# Recognizing charges and exposed backbone on a ribonuclease H-like protein

The site on this target, the 14.7 kDa ribonuclease H-like protein, poses a problem of polar recognition. Arginines and acidic residues surround a loop that offers an isoleucine and exposed backbone groups. A binder that displaces water from such a surface must supply new partners with suitable charge and geometry.

Target sequence: MSKIISYSDGASRGNPGKAAIGIVLVGENKKTLREHSQTIGIATNNQAEYRAIIKALELAQDYTDDVECFLDSELIVKQLNREYKTKNLKLRELQRVVRQKEETFIRVTYKHVRRINPFIQRADELANLALDAL

Starting antibody Fv: VH: EVKLVESGGGLVKPGGSLKLSCAASGFSFIQYYMSWVRQTADKRLEWVASISQDGGTYYSGSVKGRFTISRDIARNILYLQMSSLRSEDTAMYYCARGGTGTKILDYWGQGTLVTVSA VL: DVVVTQTPLSLPVSLGDQASISCRSSQSLLNSNGITYLEWYLQKPGQSPKLLIYKVSNRYSGVPDRFSGSGSGTDFTLKISRVEAEDLGVYYCFQSFTYPLTFGGGTKLEIK

This is the structural model for those sequences.
Amino acid sequence: MSKIISYSDGASRGNPGKAAIGIVLVGENKKTLREHSQTIGIATNNQAEYRAIIKALELAQDYTDDVECFLDSELIVKQLNREYKTKNLKLRELQRVVRQKEETFIRVTYKHVRRINPFIQRADELANLALDAL
Amino acid sequence: EVKLVESGGGLVKPGGSLKLSCAASGFSFIQYYMSWVRQTADKRLEWVASISQDGGTYYSGSVKGRFTISRDIARNILYLQMSSLRSEDTAMYYCARGGTGTKILDYWGQGTLVTVSA
Amino acid sequence: DVVVTQTPLSLPVSLGDQASISCRSSQSLLNSNGITYLEWYLQKPGQSPKLLIYKVSNRYSGVPDRFSGSGSGTDFTLKISRVEAEDLGVYYCFQSFTYPLTFGGGTKLEIK
């Protein structure tokens, strides 16, 4: 069992608007293990961020039982870490799916990362490439 | 470094009360299931109670209605309030950390001894 | 309640032997998510229990590869390929599938 680091980003062209997600899974040696992008239809920025985390956990379960998730949304990190309550009904439903995915891991942790991080930039690039291909 | 340090055990008469504490450090306390597990002198292990990340509480049938699990998130302390104690509650009480999404107990403290005797 | 039954209760061995411990649950521990929630713990003399194996077959961090878990449904096995002195103690299986969470009765691994 190795610890894996996930970088994810949700992008939306409008809020709501056409949206996509990008995920990069990285080993502790900083080797990229998996890249993923996909469009997700119409979503708000926050919905896209949650959808990105859900997909990141779905992919990570093939590699590890211990995942550290980085994202550029301080709000979503605080909601997932139970520092903020999630009042929006759509986000609460997405959060419930995150909690279900967490059940397959020993540990899932969430941390905020600034946009200058190269892996979060790659996740952003992947999401935008998916949107550009529409 | 993960640390779990139990305290509050001691000798108590049947029908009495005790409150156990578990001081936790080295991890984000609110993100984990936390549990109490006890071990009797014959070495049998029994799960006693758990508190989930969302504050839900769960109890074994042997203690339900008599014990209350709670936590102080700001101070990273898990509690077990024990009431109406019986001789069969005599055990070493362990604080155990669960997963962030599972009930798997991945780290245990050193335990605190509770003796219920007339 | 899920009952978890261990055999044997005592397992005398010589150092270097292979050891095998059985755990049987009264119902399947397979969740709808495809995961089976069965754990193994070791309690060495004078210590608290420590996690060895989780989800049937996964070694926890720092656990030597001479420990292996297997099984499915209701029947599970812990094997130690070459017993070392540090492996002596009491082994417990544990189901983390549903409340109430339940332990097996324990297997004492000891020197012949």

H: and L: mark the antibody's heavy and light chains, and target residues have no prefix. Numbering is sequential along each chain. Structures and outcomes alike come from computation, with no binding experiment behind them.

At the start, H:Q31 hydrogen-bonds to R82 and the N81 backbone, while H:D54 forms a salt bridge with R82. H:T100 bonds to the backbones of I106 and V108, H:I104 rests against I106, and H:D106 pairs with R107. The light chain meets D65 through L:Y54 and L:K55, and the E103 backbone through L:Y37. Each candidate is built from, and compared with, the best design so far, called the template.

## H:K103R and L:N58R

H:K103R with L:N58R is predicted to be harmless but brings no gain, so the template stays. Neither residue at H:103 engages the target steadily. L:R58 turns a marginal contact with D65 into a salt bridge, while L:Y54 loses its contact with M1. Since D65 already pairs with L:K55, another cation may add little.

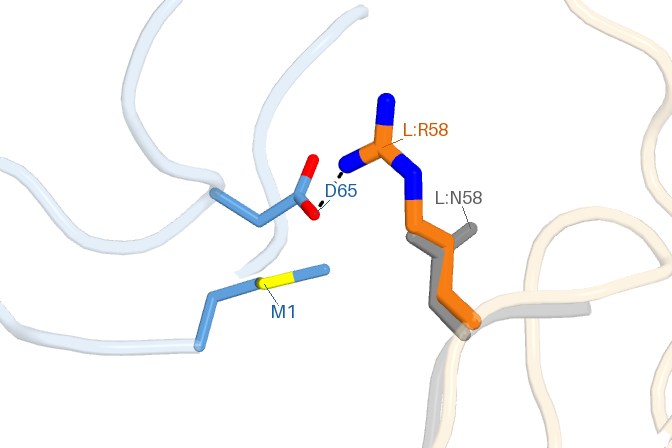
L:N58R near target M1 and D65, with the old side chain gray, the new one orange and target residues blue. Only one of the repeated predictions is pictured each time, with dashes for its possible hydrogen bonds; some don't hold up in repeat predictions, and the text doesn't count them.

## H:D54N, H:T100Y and L:N33L

Predicted affinity is far lower with H:D54N, H:T100Y and L:N33L. The candidate cannot be placed reliably, so only the old contacts offer clues. Asparagine removes the charge that pairs with R82, and tyrosine may crowd the backbone bonds made by H:T100. L:N33 only grazes E103 and T104 in the template.

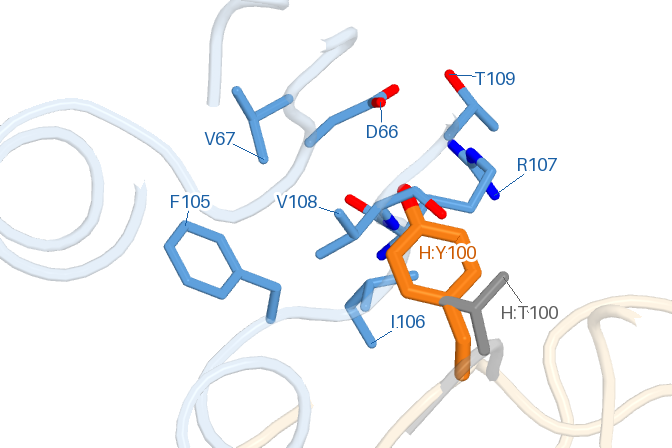
H:T100Y, laid onto the template's pose, near target I106, R107 and V108.

## H:Q31K and H:G101S

The predicted effect of H:Q31K with H:G101S is strongly negative, and no dependable binding geometry emerges. Lysine replaces an amide bonded to N81 and R82 with a cation that R82 could repel. Serine adds a side chain where glycine skims E102 and E103, perhaps with little room to spare.

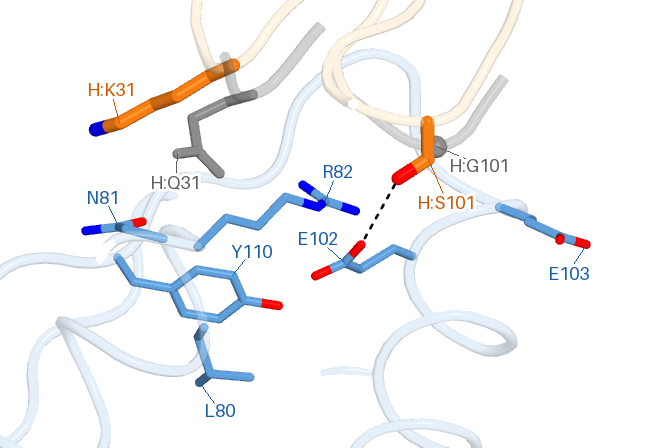
H:Q31K and H:G101S with target N81, R82, E102 and E103.

## L:Y54L and L:K55R

Together, L:Y54L and L:K55R are predicted to be harmful. Leucine still lies against D65 and I106 but loses tyrosine's hydrogen bond to D65 and its reach to M1. Arginine preserves lysine's bonds to D65 and the T104 backbone. Elsewhere, H:Q31 trades its original hydrogen bonds for a different one to N81. Weakened polar pairing in either region could explain the decline.

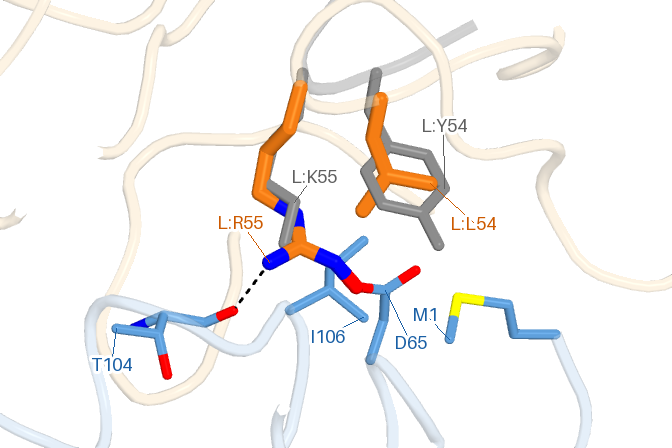
L:Y54L and L:K55R beside target M1, D65, T104 and I106.

## H:G101Y and L:Y37P

H:G101Y with L:Y37P gives much lower predicted affinity and leaves the complex uncertain. A large ring may not fit where glycine approaches the target. Proline cannot reproduce the hydrogen bond from L:Y37 to the E103 backbone, and it may also distort its own loop.

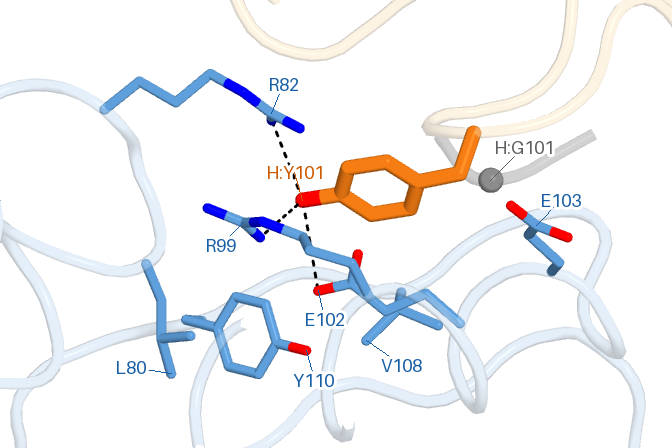
H:G101Y among target residues including L80, E102, E103 and V108.

## H:D54Y and L:Y37D

Combining H:D54Y and L:Y37D is predicted to be very harmful. The new contacts cannot be assigned with confidence, but the first mutation removes the carboxylate that pairs with R82. The second replaces a donor to the E103 backbone with a short acid, probably a poor neighbor for glutamate.

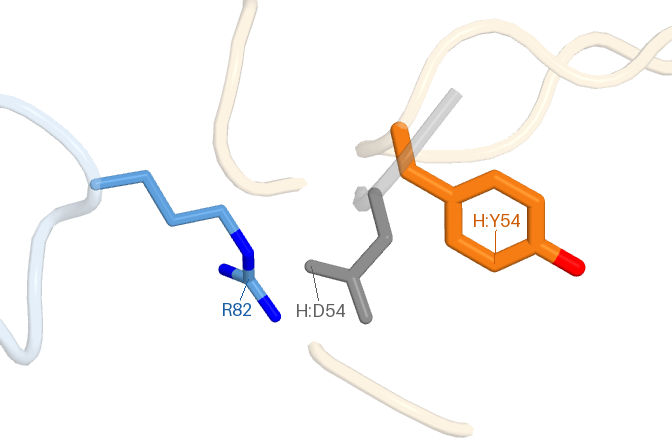
H:D54Y beside target R82.

## H:T102S and L:F97L

Predicted affinity is higher with H:T102S and L:F97L, and this candidate becomes the template. Threonine leans against E103, whereas serine hydrogen-bonds to the F105 backbone. Shedding a methyl group plausibly eases that approach. Neither residue at L:97 makes a lasting target contact, although an indirect contribution remains possible.

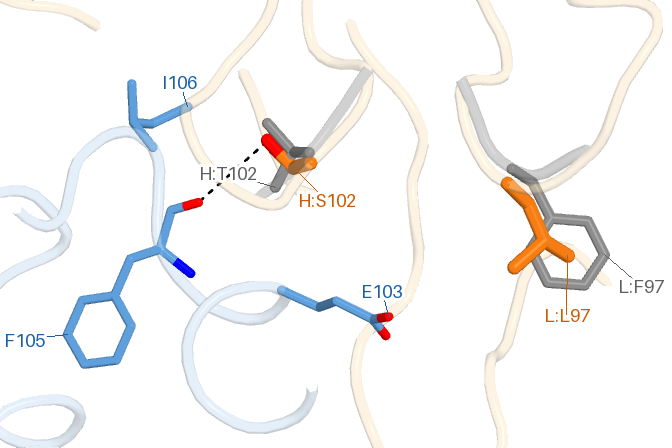
H:T102S and L:F97L, shown with target E103, F105 and I106.

## H:R97D and L:Y54K

H:R97D with L:Y54K has a large negative predicted effect. H:R97 sits near the like-charged R107, so reversing its charge looks attractive, yet no trustworthy arrangement results. The arginine may support the CDR-H3 loop, or losing the L:Y54 contacts with M1, D65 and I106 may outweigh any electrostatic relief.

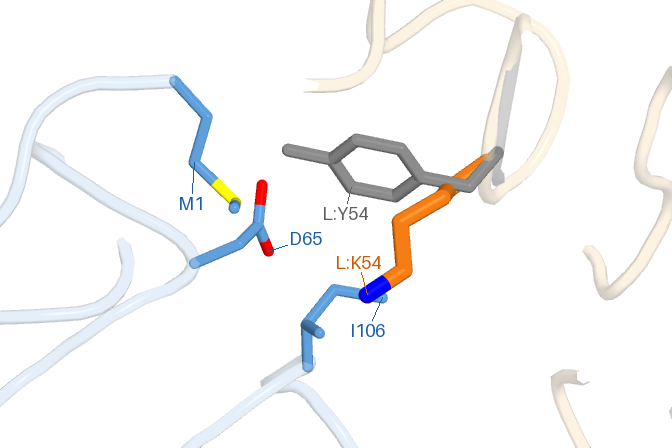
L:Y54K, laid onto the template's pose, near target M1, D65 and I106.

## H:S102D and L:K55R

With H:S102D and L:K55R, predicted affinity is far lower. Aspartate contacts I106 but gives up serine's bond to the F105 backbone, and its charge may be unwelcome near E103. Arginine retains the bonds to D65 and T104. Elsewhere, H:Q31 loses its hydrogen bonds to N81 and R82, and L:I35 its contact with T104.

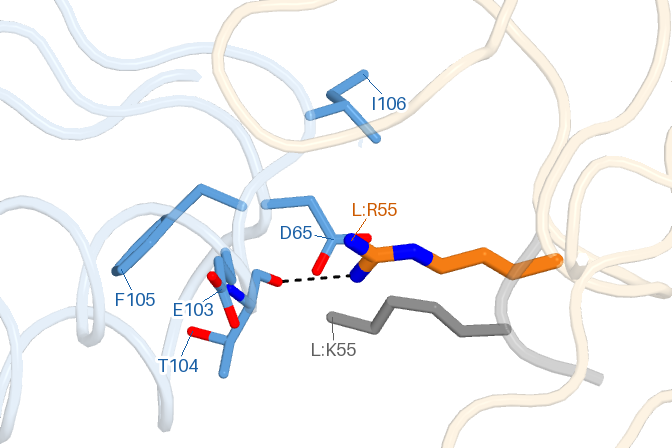
L:K55R with target D65 and the stretch from E103 to I106.

## H:S102L and L:K55R

The pairing of H:S102L with L:K55R is predicted to be harmful. Leucine nestles against T104, F105 and I106 and bonds to F105 backbone to backbone, while arginine keeps lysine's partners. L:Y60 gains contact with I106, but L:Y37 loses its bond to E103, and H:Q31 exchanges its original bonds for another to N81.

This candidate differs from the previous one only at H:102, so leucine appears better tolerated there than aspartate. The H:Q31 bonds are disturbed in all three candidates carrying L:K55R, which suggests that the longer cation shifts the whole interface.

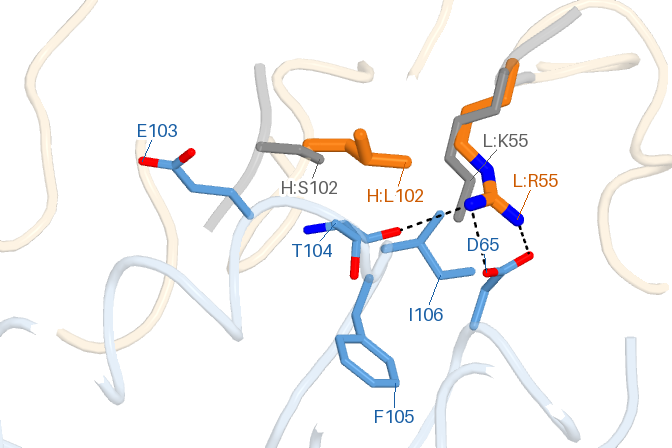
H:S102L and L:K55R near target D65, T104, F105 and I106.

## H:Q31H and H:Q53E

For H:Q31H with H:Q53E, the predicted effect is sharply negative, and the binding mode is unresolved. Glutamate might seem a natural partner for R82, which H:Q53 already touches, but it also puts another acid beside H:D54. The rigid histidine ring may fail to reproduce glutamine's bonds to N81 and R82.

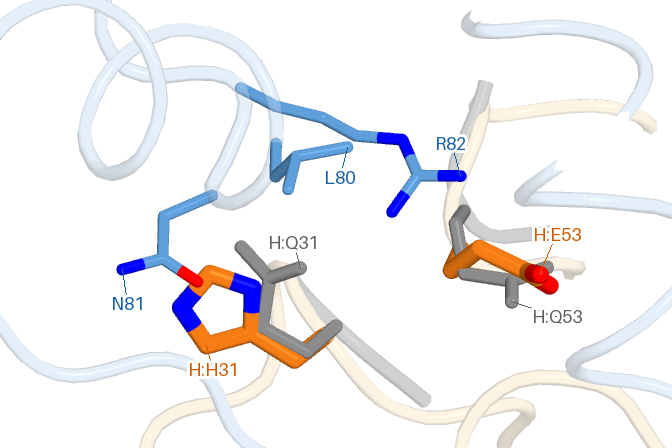
H:Q31H and H:Q53E around target L80, N81 and R82.

## L:I35V, L:T98S and L:P100L

L:I35V, L:T98S and L:P100L are jointly predicted to be helpful, and all pass into the template. Valine keeps isoleucine's contact with T104. Positions L:98 and L:100 have no persistent target partner before or after, so the contacts do not explain the gain.

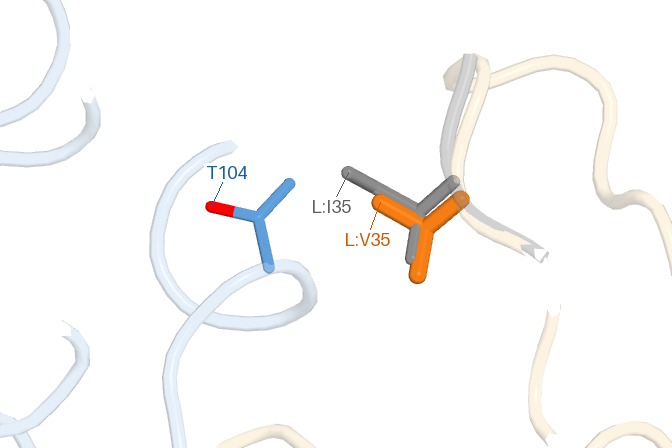
L:I35V next to target T104.

## H:Q31H, H:D106W and L:Y37S

The candidate carrying H:Q31H, H:D106W and L:Y37S has much lower predicted affinity and no credible docked structure. Histidine alters the partner of N81 and R82, tryptophan removes the charge paired with R107, and serine is probably too short to reach the E103 backbone. Their individual costs cannot be separated.

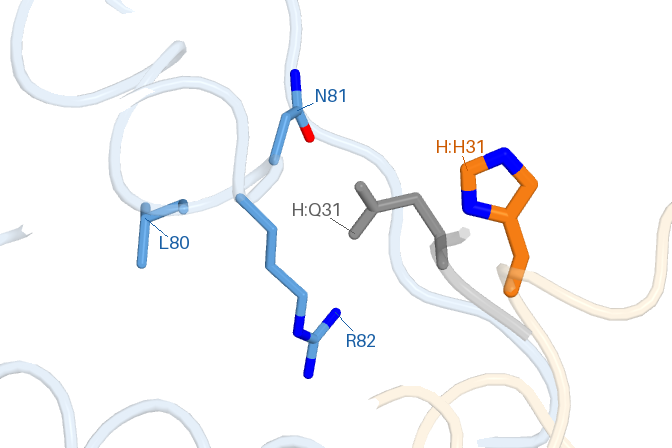
H:Q31H near target L80, N81 and R82.

## L:N33S, L:R59K and L:S61A

The predicted effect of L:N33S, L:R59K and L:S61A is negative. Serine at L:33 still brushes T104 but no longer E103. A faint contact with M1 disappears at L:59 and appears at L:61. These peripheral changes offer no clear reason for the loss.

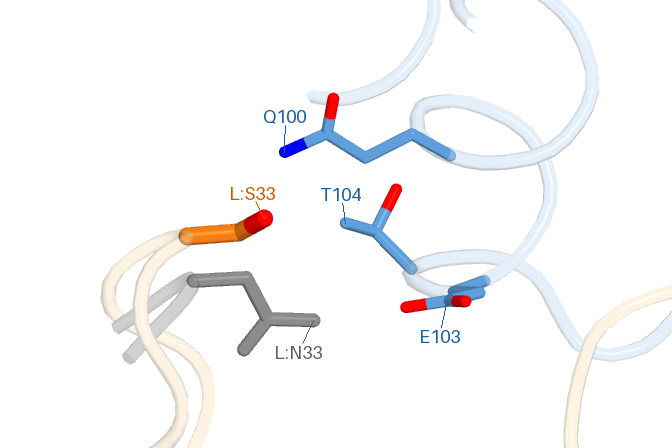
L:N33S with target Q100, E103 and T104.

## H:G56N and L:Y99P

H:G56N with L:Y99P has a positive predicted effect, and both mutations are kept. Neither position holds a stable target contact in either form. Replacing glycine and introducing proline can each restrict loop motion, but that explanation is conjecture.

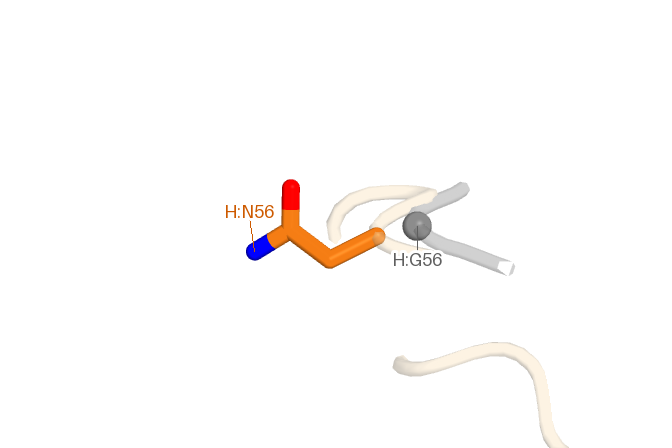
H:G56N, with no target residue close enough to be drawn.

## What the predictions favor

This last template is the best design, with a confidently modelled interface and much higher predicted affinity than the start. It carries H:G56N, H:T102S, L:I35V, L:F97L, L:T98S, L:Y99P and L:P100L.

Final sequence: VH: EVKLVESGGGLVKPGGSLKLSCAASGFSFIQYYMSWVRQTADKRLEWVASISQDGNTYYSGSVKGRFTISRDIARNILYLQMSSLRSEDTAMYYCARGGTGSKILDYWGQGTLVTVSA VL: DVVVTQTPLSLPVSLGDQASISCRSSQSLLNSNGVTYLEWYLQKPGQSPKLLIYKVSNRYSGVPDRFSGSGSGTDFTLKISRVEAEDLGVYYCFQSLSPLLTFGGGTKLEIK

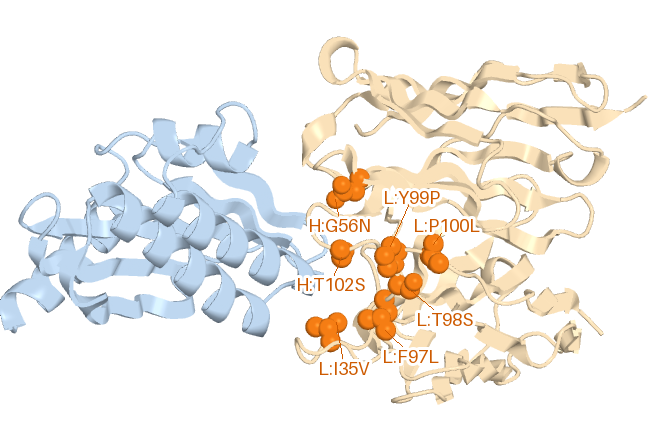
The final complex, with the target pale blue, the binder pale orange and side chains that differ from the start as orange spheres.

The predictions favor a matched partner for each of the target's main charges: acids at H:54 and H:106 for R82 and R107, and lysine at L:55 with tyrosine at L:54 for D65. Exposed backbone is served by glutamine at H:31, threonine at H:100, tyrosine at L:37 and a small, neutral serine at H:102. Aliphatic side chains at H:104 and L:35 cover I106 and T104.

Because mutations come in groups, these preferences are inferred, and some rest on retained contacts alone. The predictions disfavor combinations that remove established polar partners, add bulk at H:100 or H:101, place an acid at H:102, or lengthen L:K55 to arginine. They favor keeping the polar network, trimming contact residues modestly, and varying positions outside it, especially in CDR-L3.